The target was the rhodanese-related sulfurtransferase of Owenweeksia hongkongensis.

Target sequence: MFRLTKNKITLKIYNMKKLVYLMFPMLVFMASCGAQSTGDKDVTVAEAREMIKDDKVVIIDVRTPEEYEKGHLEGATLINFFGDDFDQKIAELPKDQEYLVYCHSGNRSGKAVKKMEEAGFTNTHNMTGGWSSWSAEVESKK

Starting nanobody, numbered sequentially along the chain: QVQLQESGGGLVQPGGSLRLSCAASGTISGFNWMGWYRQAPGKERELVASILSTRYTYYAESVEGRFTISRDNVKNTLYLQMNSLKPEDTAMYYCRDINYNSWGQGTQVTVSS

All structures and outcomes here were computed predictions, not measurements.

The first variant carried p.Tyr58Gln in CDR2. The starting nanobody could not be placed reliably on the target, so the tyrosine had no assignable partners. When the edit was introduced, predicted binding improved. Gln58 only grazed target Glu92 and Pro94, too little to explain the gain. This variant became the incumbent, the best design so far and the base for further edits.

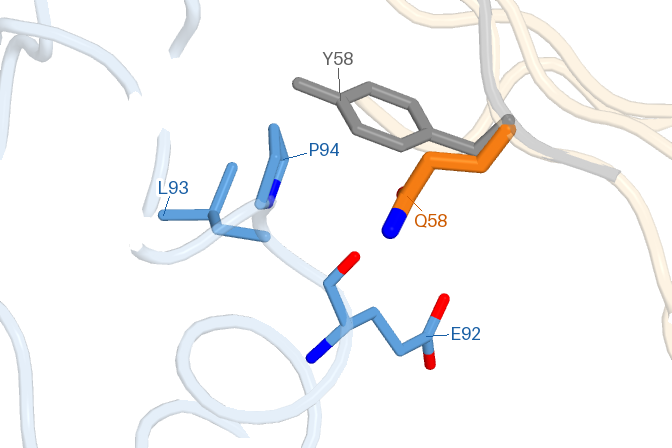
The p.Tyr58Gln site, with the old binder overlaid on the new pose, the old side chain gray, the new one orange and target Glu92, Leu93 and Pro94 blue. These views use one predicted model apiece and draw its polar contacts as dashes; the description keeps to bonds found in a majority of the models.

Next came p.Gly30Arg in CDR1 and p.Asn99Ser in CDR3. Gly30 had brushed target Tyr68, while Asn99 had rested against target Thr77 and Leu78, hydrogen bonding to the latter's backbone. The predicted affinity conferred by the pair far exceeded the incumbent's, and both were kept. Ser99 retained the backbone bond, and Arg30 had no stable partner. The nanobody shifted, bringing its Phe31 to target Gly75 and Thr77 and its Ile98 to target Lys89. The new seating may have helped, but neither edit could be credited alone.

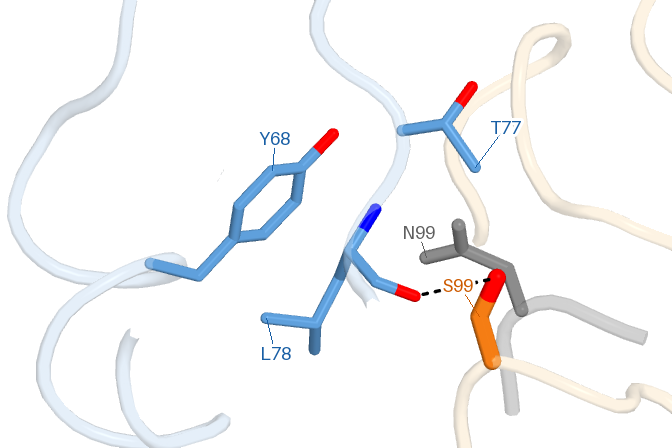
The p.Asn99Ser site with target Tyr68, Thr77 and Leu78.

The edits p.Asn32Val in CDR1 and p.Thr54Arg in CDR2 replaced an asparagine that skimmed target Tyr68 and a threonine without lasting contacts. Together they made modelled binding stronger and were carried forward. Val32 settled against target Thr77, whose methyl group suits a nonpolar neighbor, while Arg54 just reached target Gly75. The pose moved again: binder Phe31 let go, but Leu52, Ser53 and Arg55 engaged target Val58, Thr77 and Asp55, respectively. Closer involvement of CDR2 plausibly contributed.

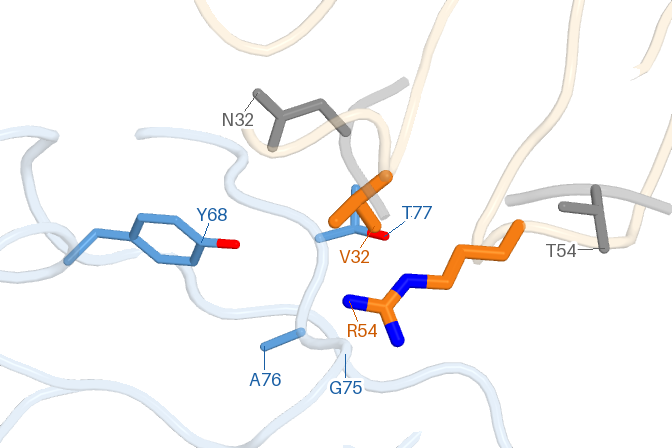
The p.Asn32Val and p.Thr54Arg sites with target Tyr68, Gly75, Ala76 and Thr77.

One variant combined p.Trp33Ile in CDR1 with p.Arg55Lys and p.Tyr56Asn in CDR2. Trp33 had covered target Thr77, Ile79, Lys89, Glu92 and Leu93. Arg55 had formed a salt bridge with target Asp55, and Tyr56 had contacted target Lys56, Val58 and Gln97. When all three entered the incumbent, predicted binding improved, and they stayed. Ile33 touched target Thr77 and Leu93, Lys55 paired backbone to backbone with target Asp55, and Asn56 hydrogen bonded to target Gln97 and the Lys56 backbone. In the shifted pose, binder Tyr37 also bonded to target Glu92. Less bulk may have let these polar groups meet.

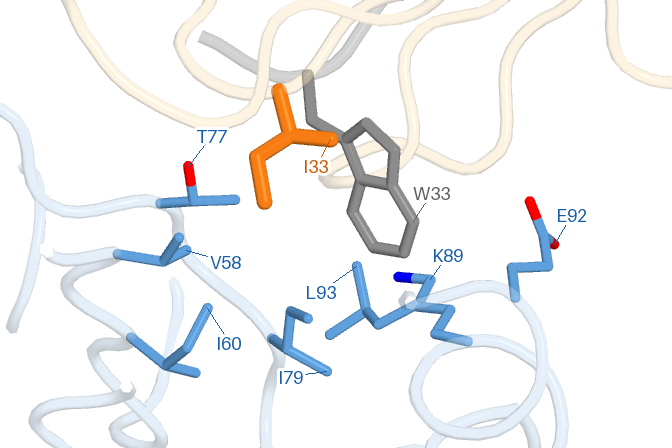
The p.Trp33Ile site with target Thr77, Ile79, Lys89, Glu92 and Leu93.

The edit p.Arg54Ser replaced an arginine that by now formed a salt bridge with target Asp55. The computed affinity trailed the incumbent's by a wide margin. Ser54 still touched the aspartate but could not complement its charge, and neighboring binder Lys55 lost its hold on it. The salt bridge probably helped anchor this stretch of CDR2.

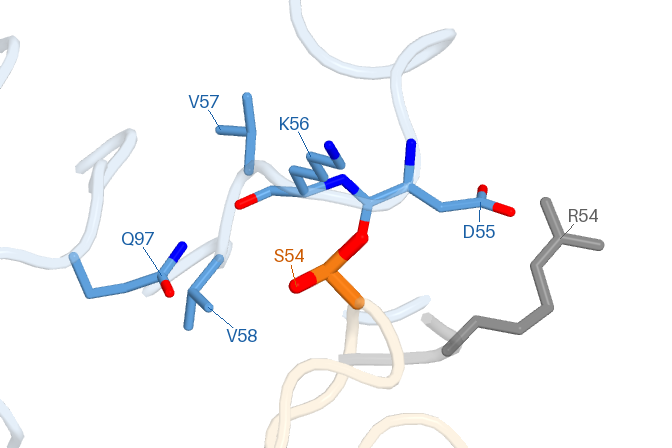
The p.Arg54Ser site with target Asp55, Lys56, Val58 and Gln97.

In CDR2, p.Leu52Ala shortened a side chain that had nestled against target Val58 and Pro94. It made predicted binding much weaker. Ala52 touched target Gln97 instead, the pose shifted, and binder Ile33 and Lys55 lost their backbone hydrogen bonds. A lone methyl group was probably too short to fill the hydrophobic space between valine and proline.

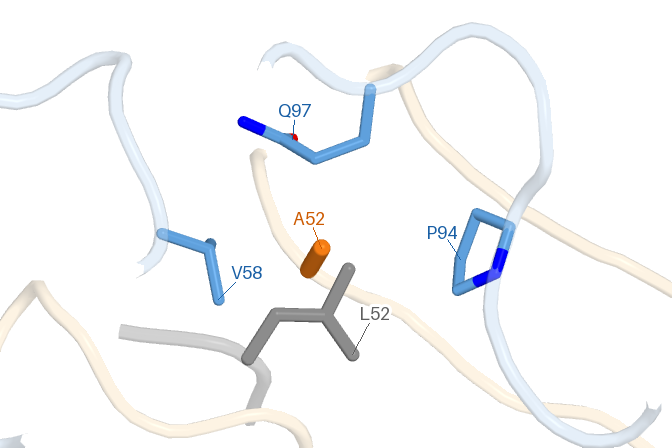
The p.Leu52Ala site with target Val58, Pro94 and Gln97.

The CDR1 edit p.Phe31Leu changed a residue that no longer had a consistent target partner. When it was introduced, modelled binding improved, giving a new incumbent. Leu31 had no regular partner either, but binder Arg30 gained packing against target Tyr68 and Leu78, and binder Leu52 reached target Gln97. Backbone bonds from binder Ile33 and Ile98 were lost. The benefit seemed indirect, perhaps arising from a change in how CDR1 sat.

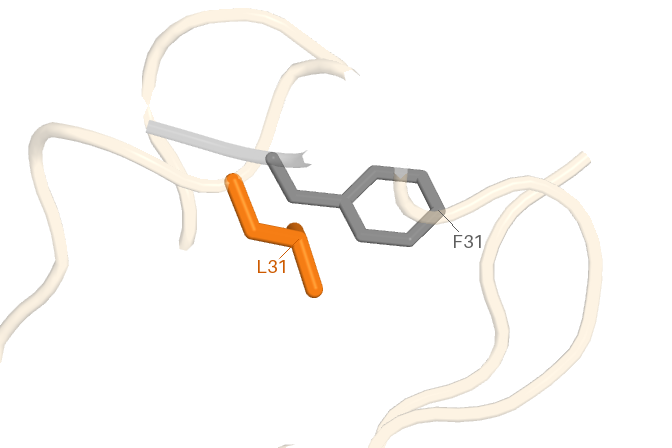
The p.Phe31Leu site, with no target residue near enough to draw.

The edits p.Val32Asn, p.Ile33Phe and p.Gln58His arrived together. Val32 had touched target Ala76 and Thr77, Ile33 had touched target Thr77 and Leu93, and Gln58 had grazed target Gln97. The predicted affinity fell far below the incumbent's. Yet Asn32 hydrogen bonded to target Tyr68 and Ala76, and both Phe33 and His58 reached target Pro94. Binder Ser53 and Asn101 lost bonds to target Lys56 and Gln88, respectively, so accommodating the new rings may have disturbed other parts of the interface.

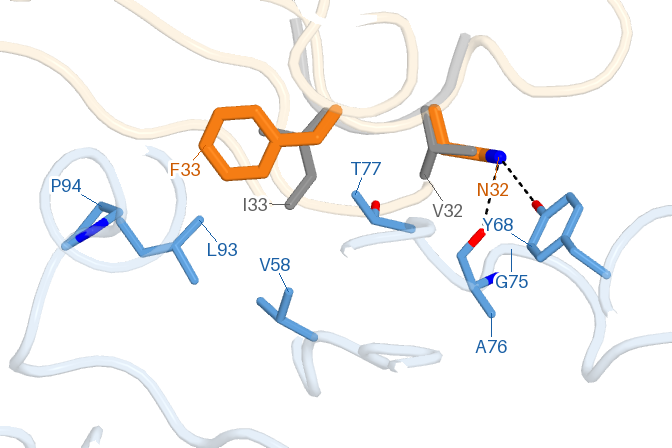
The p.Val32Asn and p.Ile33Phe sites with target Tyr68, Ala76, Thr77, Leu93 and Pro94.

With p.Leu52Pro, proline replaced the leucine lying against target Val58, Pro94 and Gln97. The edit made expected binding far weaker, and the nanobody could no longer be positioned with confidence. Proline lacks leucine's reach and restricts the backbone, either of which could have upset CDR2.

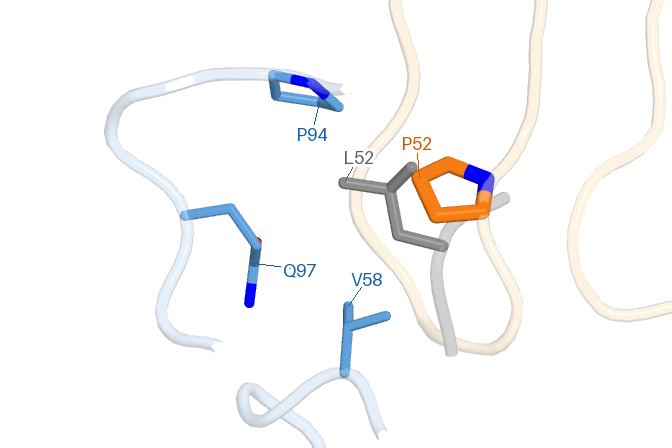
The p.Leu52Pro site with target Val58, Pro94 and Gln97.

Another variant joined p.Arg54Ile, p.Gln58Lys and p.Ile98Val. Arg54 had paired with target Asp55, Gln58 had skimmed target Gln97, and Ile98 in CDR3 had leaned on target Ile79, Lys89 and Glu92. When these entered the incumbent, predicted binding declined sharply. Ile54 scarcely reached target Asp55, and both Val98 and binder Tyr37 lost contact with target Glu92. A new salt bridge from Lys58 to target Asp96 evidently did not compensate. Losing Arg54 was a likely contributor, given the earlier serine result.

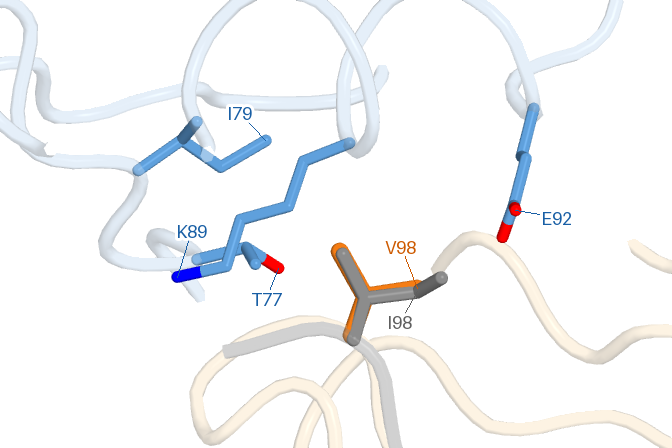
The p.Ile98Val site with target Thr77, Ile79, Lys89 and Glu92.

The pair p.Leu52Glu and p.Arg96Phe changed the leucine beside target Val58, Pro94 and Gln97 and a CDR3 arginine that formed a salt bridge with target Glu92. The computed affinity lagged far behind the incumbent's, and no dependable pose emerged. Putting a charge on a hydrophobic patch and removing a charge pair could each have been costly, but this variant did not separate them.

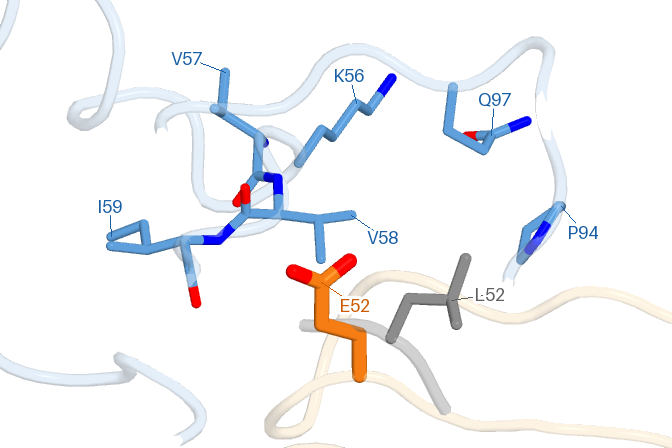
The p.Leu52Glu site, overlaid on the earlier design's pose, with target Val58, Pro94 and Gln97.

Then p.Val32Asn was tried alone, replacing the valine against target Ala76 and Thr77. It made predicted binding essentially no different, and the incumbent stayed. Asn32 kept contact with target Thr77 and hydrogen bonded to the backbone of target Gly75. This site apparently accepted polar or nonpolar side chains, which pointed suspicion for the earlier triple variant toward Phe33, His58 or the combination.

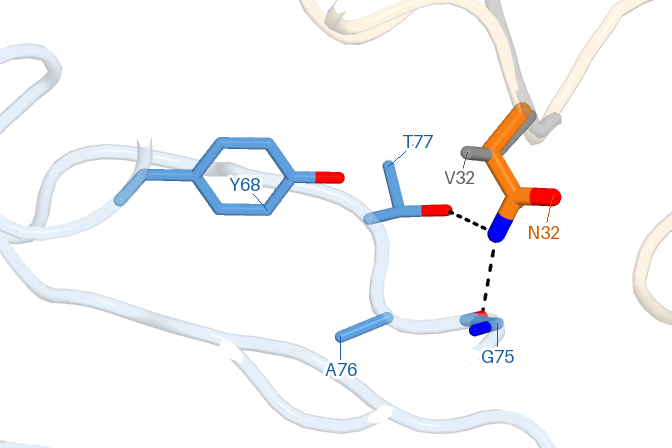
The p.Val32Asn site with target Tyr68, Gly75, Ala76 and Thr77.

The edit p.Ile33Trp restored the original residue where isoleucine had touched target Thr77 and Leu93. When it was introduced, modelled binding declined steeply. Trp33 additionally reached target Ile79, Lys89 and Glu92, but the pose moved, and binder Arg30, Val32 and Leu52 lost contact with target Leu78, Ala76 and Gln97, respectively. The large ring probably made its own contacts at the expense of the surrounding fit.

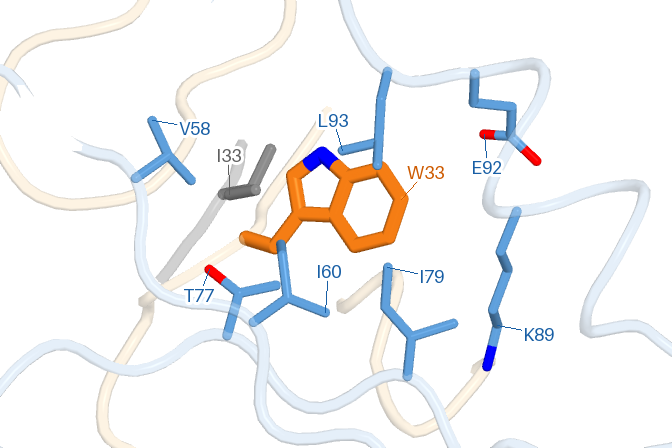
The p.Ile33Trp site with target Thr77, Ile79, Lys89, Glu92 and Leu93.

In CDR3, p.Arg96Asn and p.Ile98Met replaced the charge partner of target Glu92 and the isoleucine against target Ile79, Lys89 and Glu92. The predicted affinity fell far short of the incumbent's. Asn96 found no lasting partner, while Met98 extended to target Thr77 and Leu93, and binder Val32 lost its usual packing. The missing salt bridge, crowding by the longer methionine, or both may have been responsible.

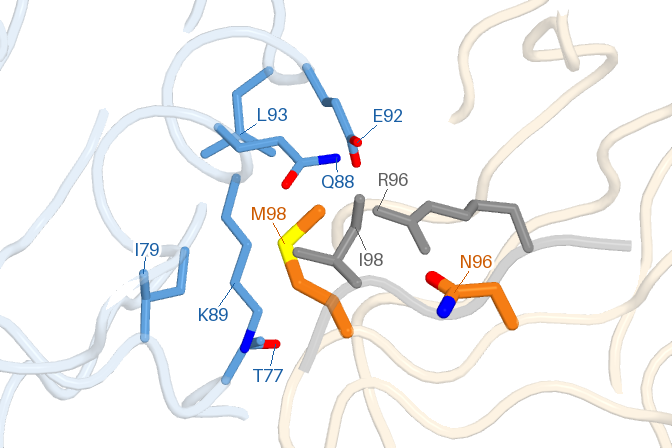
The p.Ile98Met and p.Arg96Asn sites with target Thr77, Ile79, Lys89, Glu92 and Leu93.

The CDR1 edit p.Ser29Gly removed a side chain from a residue that only brushed target Tyr68. It left expected binding about the same and was not adopted. Gly29 made a similarly faint contact, suggesting that the serine hydroxyl had contributed little.

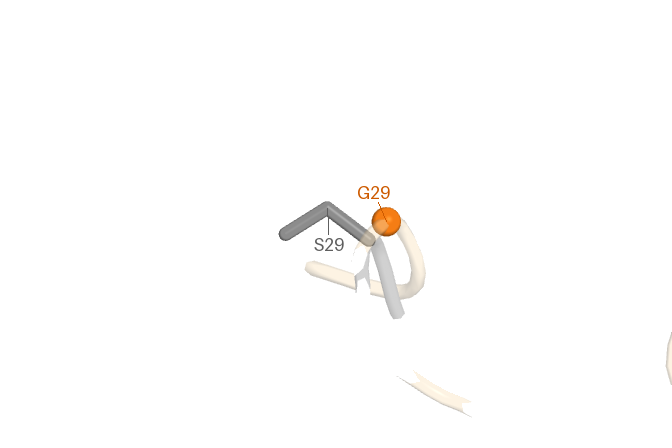
The p.Ser29Gly site, with no target residue near enough to draw.

The edits p.Arg30Asn, p.Leu52Val and p.Arg96Phe were made together. Arg30 had lain along target Pro65, Tyr68 and Leu78 and formed a salt bridge with target Glu69. Leu52 had touched target Val58, Pro94 and Gln97, and Arg96 had paired with target Glu92. When the three were introduced, predicted binding declined greatly. Asn30 kept only target Tyr68, while Val52 and Phe96 hardly reached target Val58 and Glu92, respectively. Lost charge pairing and thinner packing were plausible causes, though their shares were unknown.

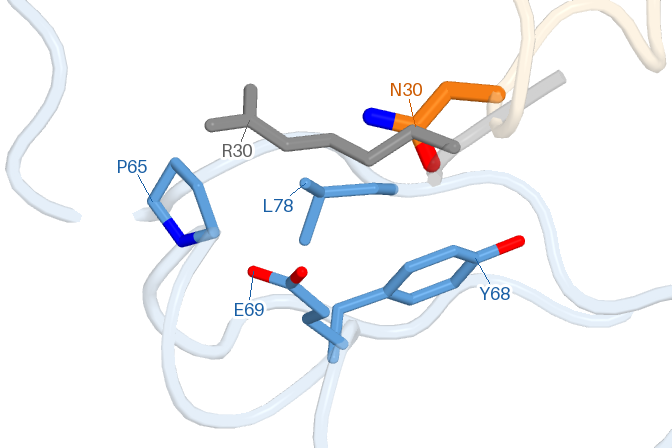
The p.Arg30Asn site with target Pro65, Tyr68, Glu69 and Leu78.

The best design overall carried p.Gly30Arg, p.Phe31Leu, p.Asn32Val, p.Trp33Ile, p.Thr54Arg, p.Arg55Lys, p.Tyr56Asn, p.Tyr58Gln and p.Asn99Ser. It had a confidently modelled interface and was predicted to bind far better than the starting nanobody.

Final sequence: QVQLQESGGGLVQPGGSLRLSCAASGTISRLVIMGWYRQAPGKERELVASILSRKNTQYAESVEGRFTISRDNVKNTLYLQMNSLKPEDTAMYYCRDISYNSWGQGTQVTVSS

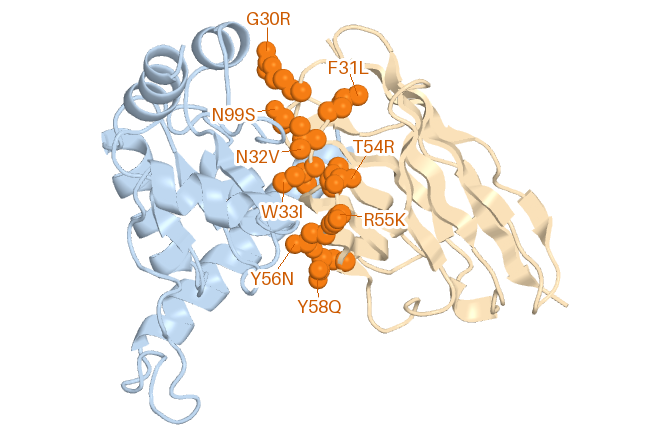
The whole final complex, with the target pale blue, the binder pale orange and side chains that differ from the start as orange spheres.

The predictions favored a binder with medium-sized aliphatic side chains on the target's nonpolar surfaces: Leu52 against target Val58 and Pro94, Ile33 against target Thr77 and Leu93, and Ile98 against target Ile79 and Lys89. They also favored positive charges facing its acidic residues, with binder Arg54, Arg96 and Arg30 meeting target Asp55, Glu92 and Glu69, respectively. Single edits supported Ile33, Leu52 and Arg54, whereas the case for the others rested on contacts and combined edits. Binder Tyr37, Ser53, Asn56, Ser99, Asn101 and the Lys55 backbone supplied hydrogen bonds. Binder position 31 did better with leucine than phenylalanine, while 29 tolerated glycine and 32 asparagine.

The predictions disfavored tryptophan, and possibly phenylalanine, at binder position 33, a shorter, rigid or possibly charged replacement for Leu52, and removal of the paired arginines. Extra contacts at one position did not rescue variants that loosened the fit elsewhere.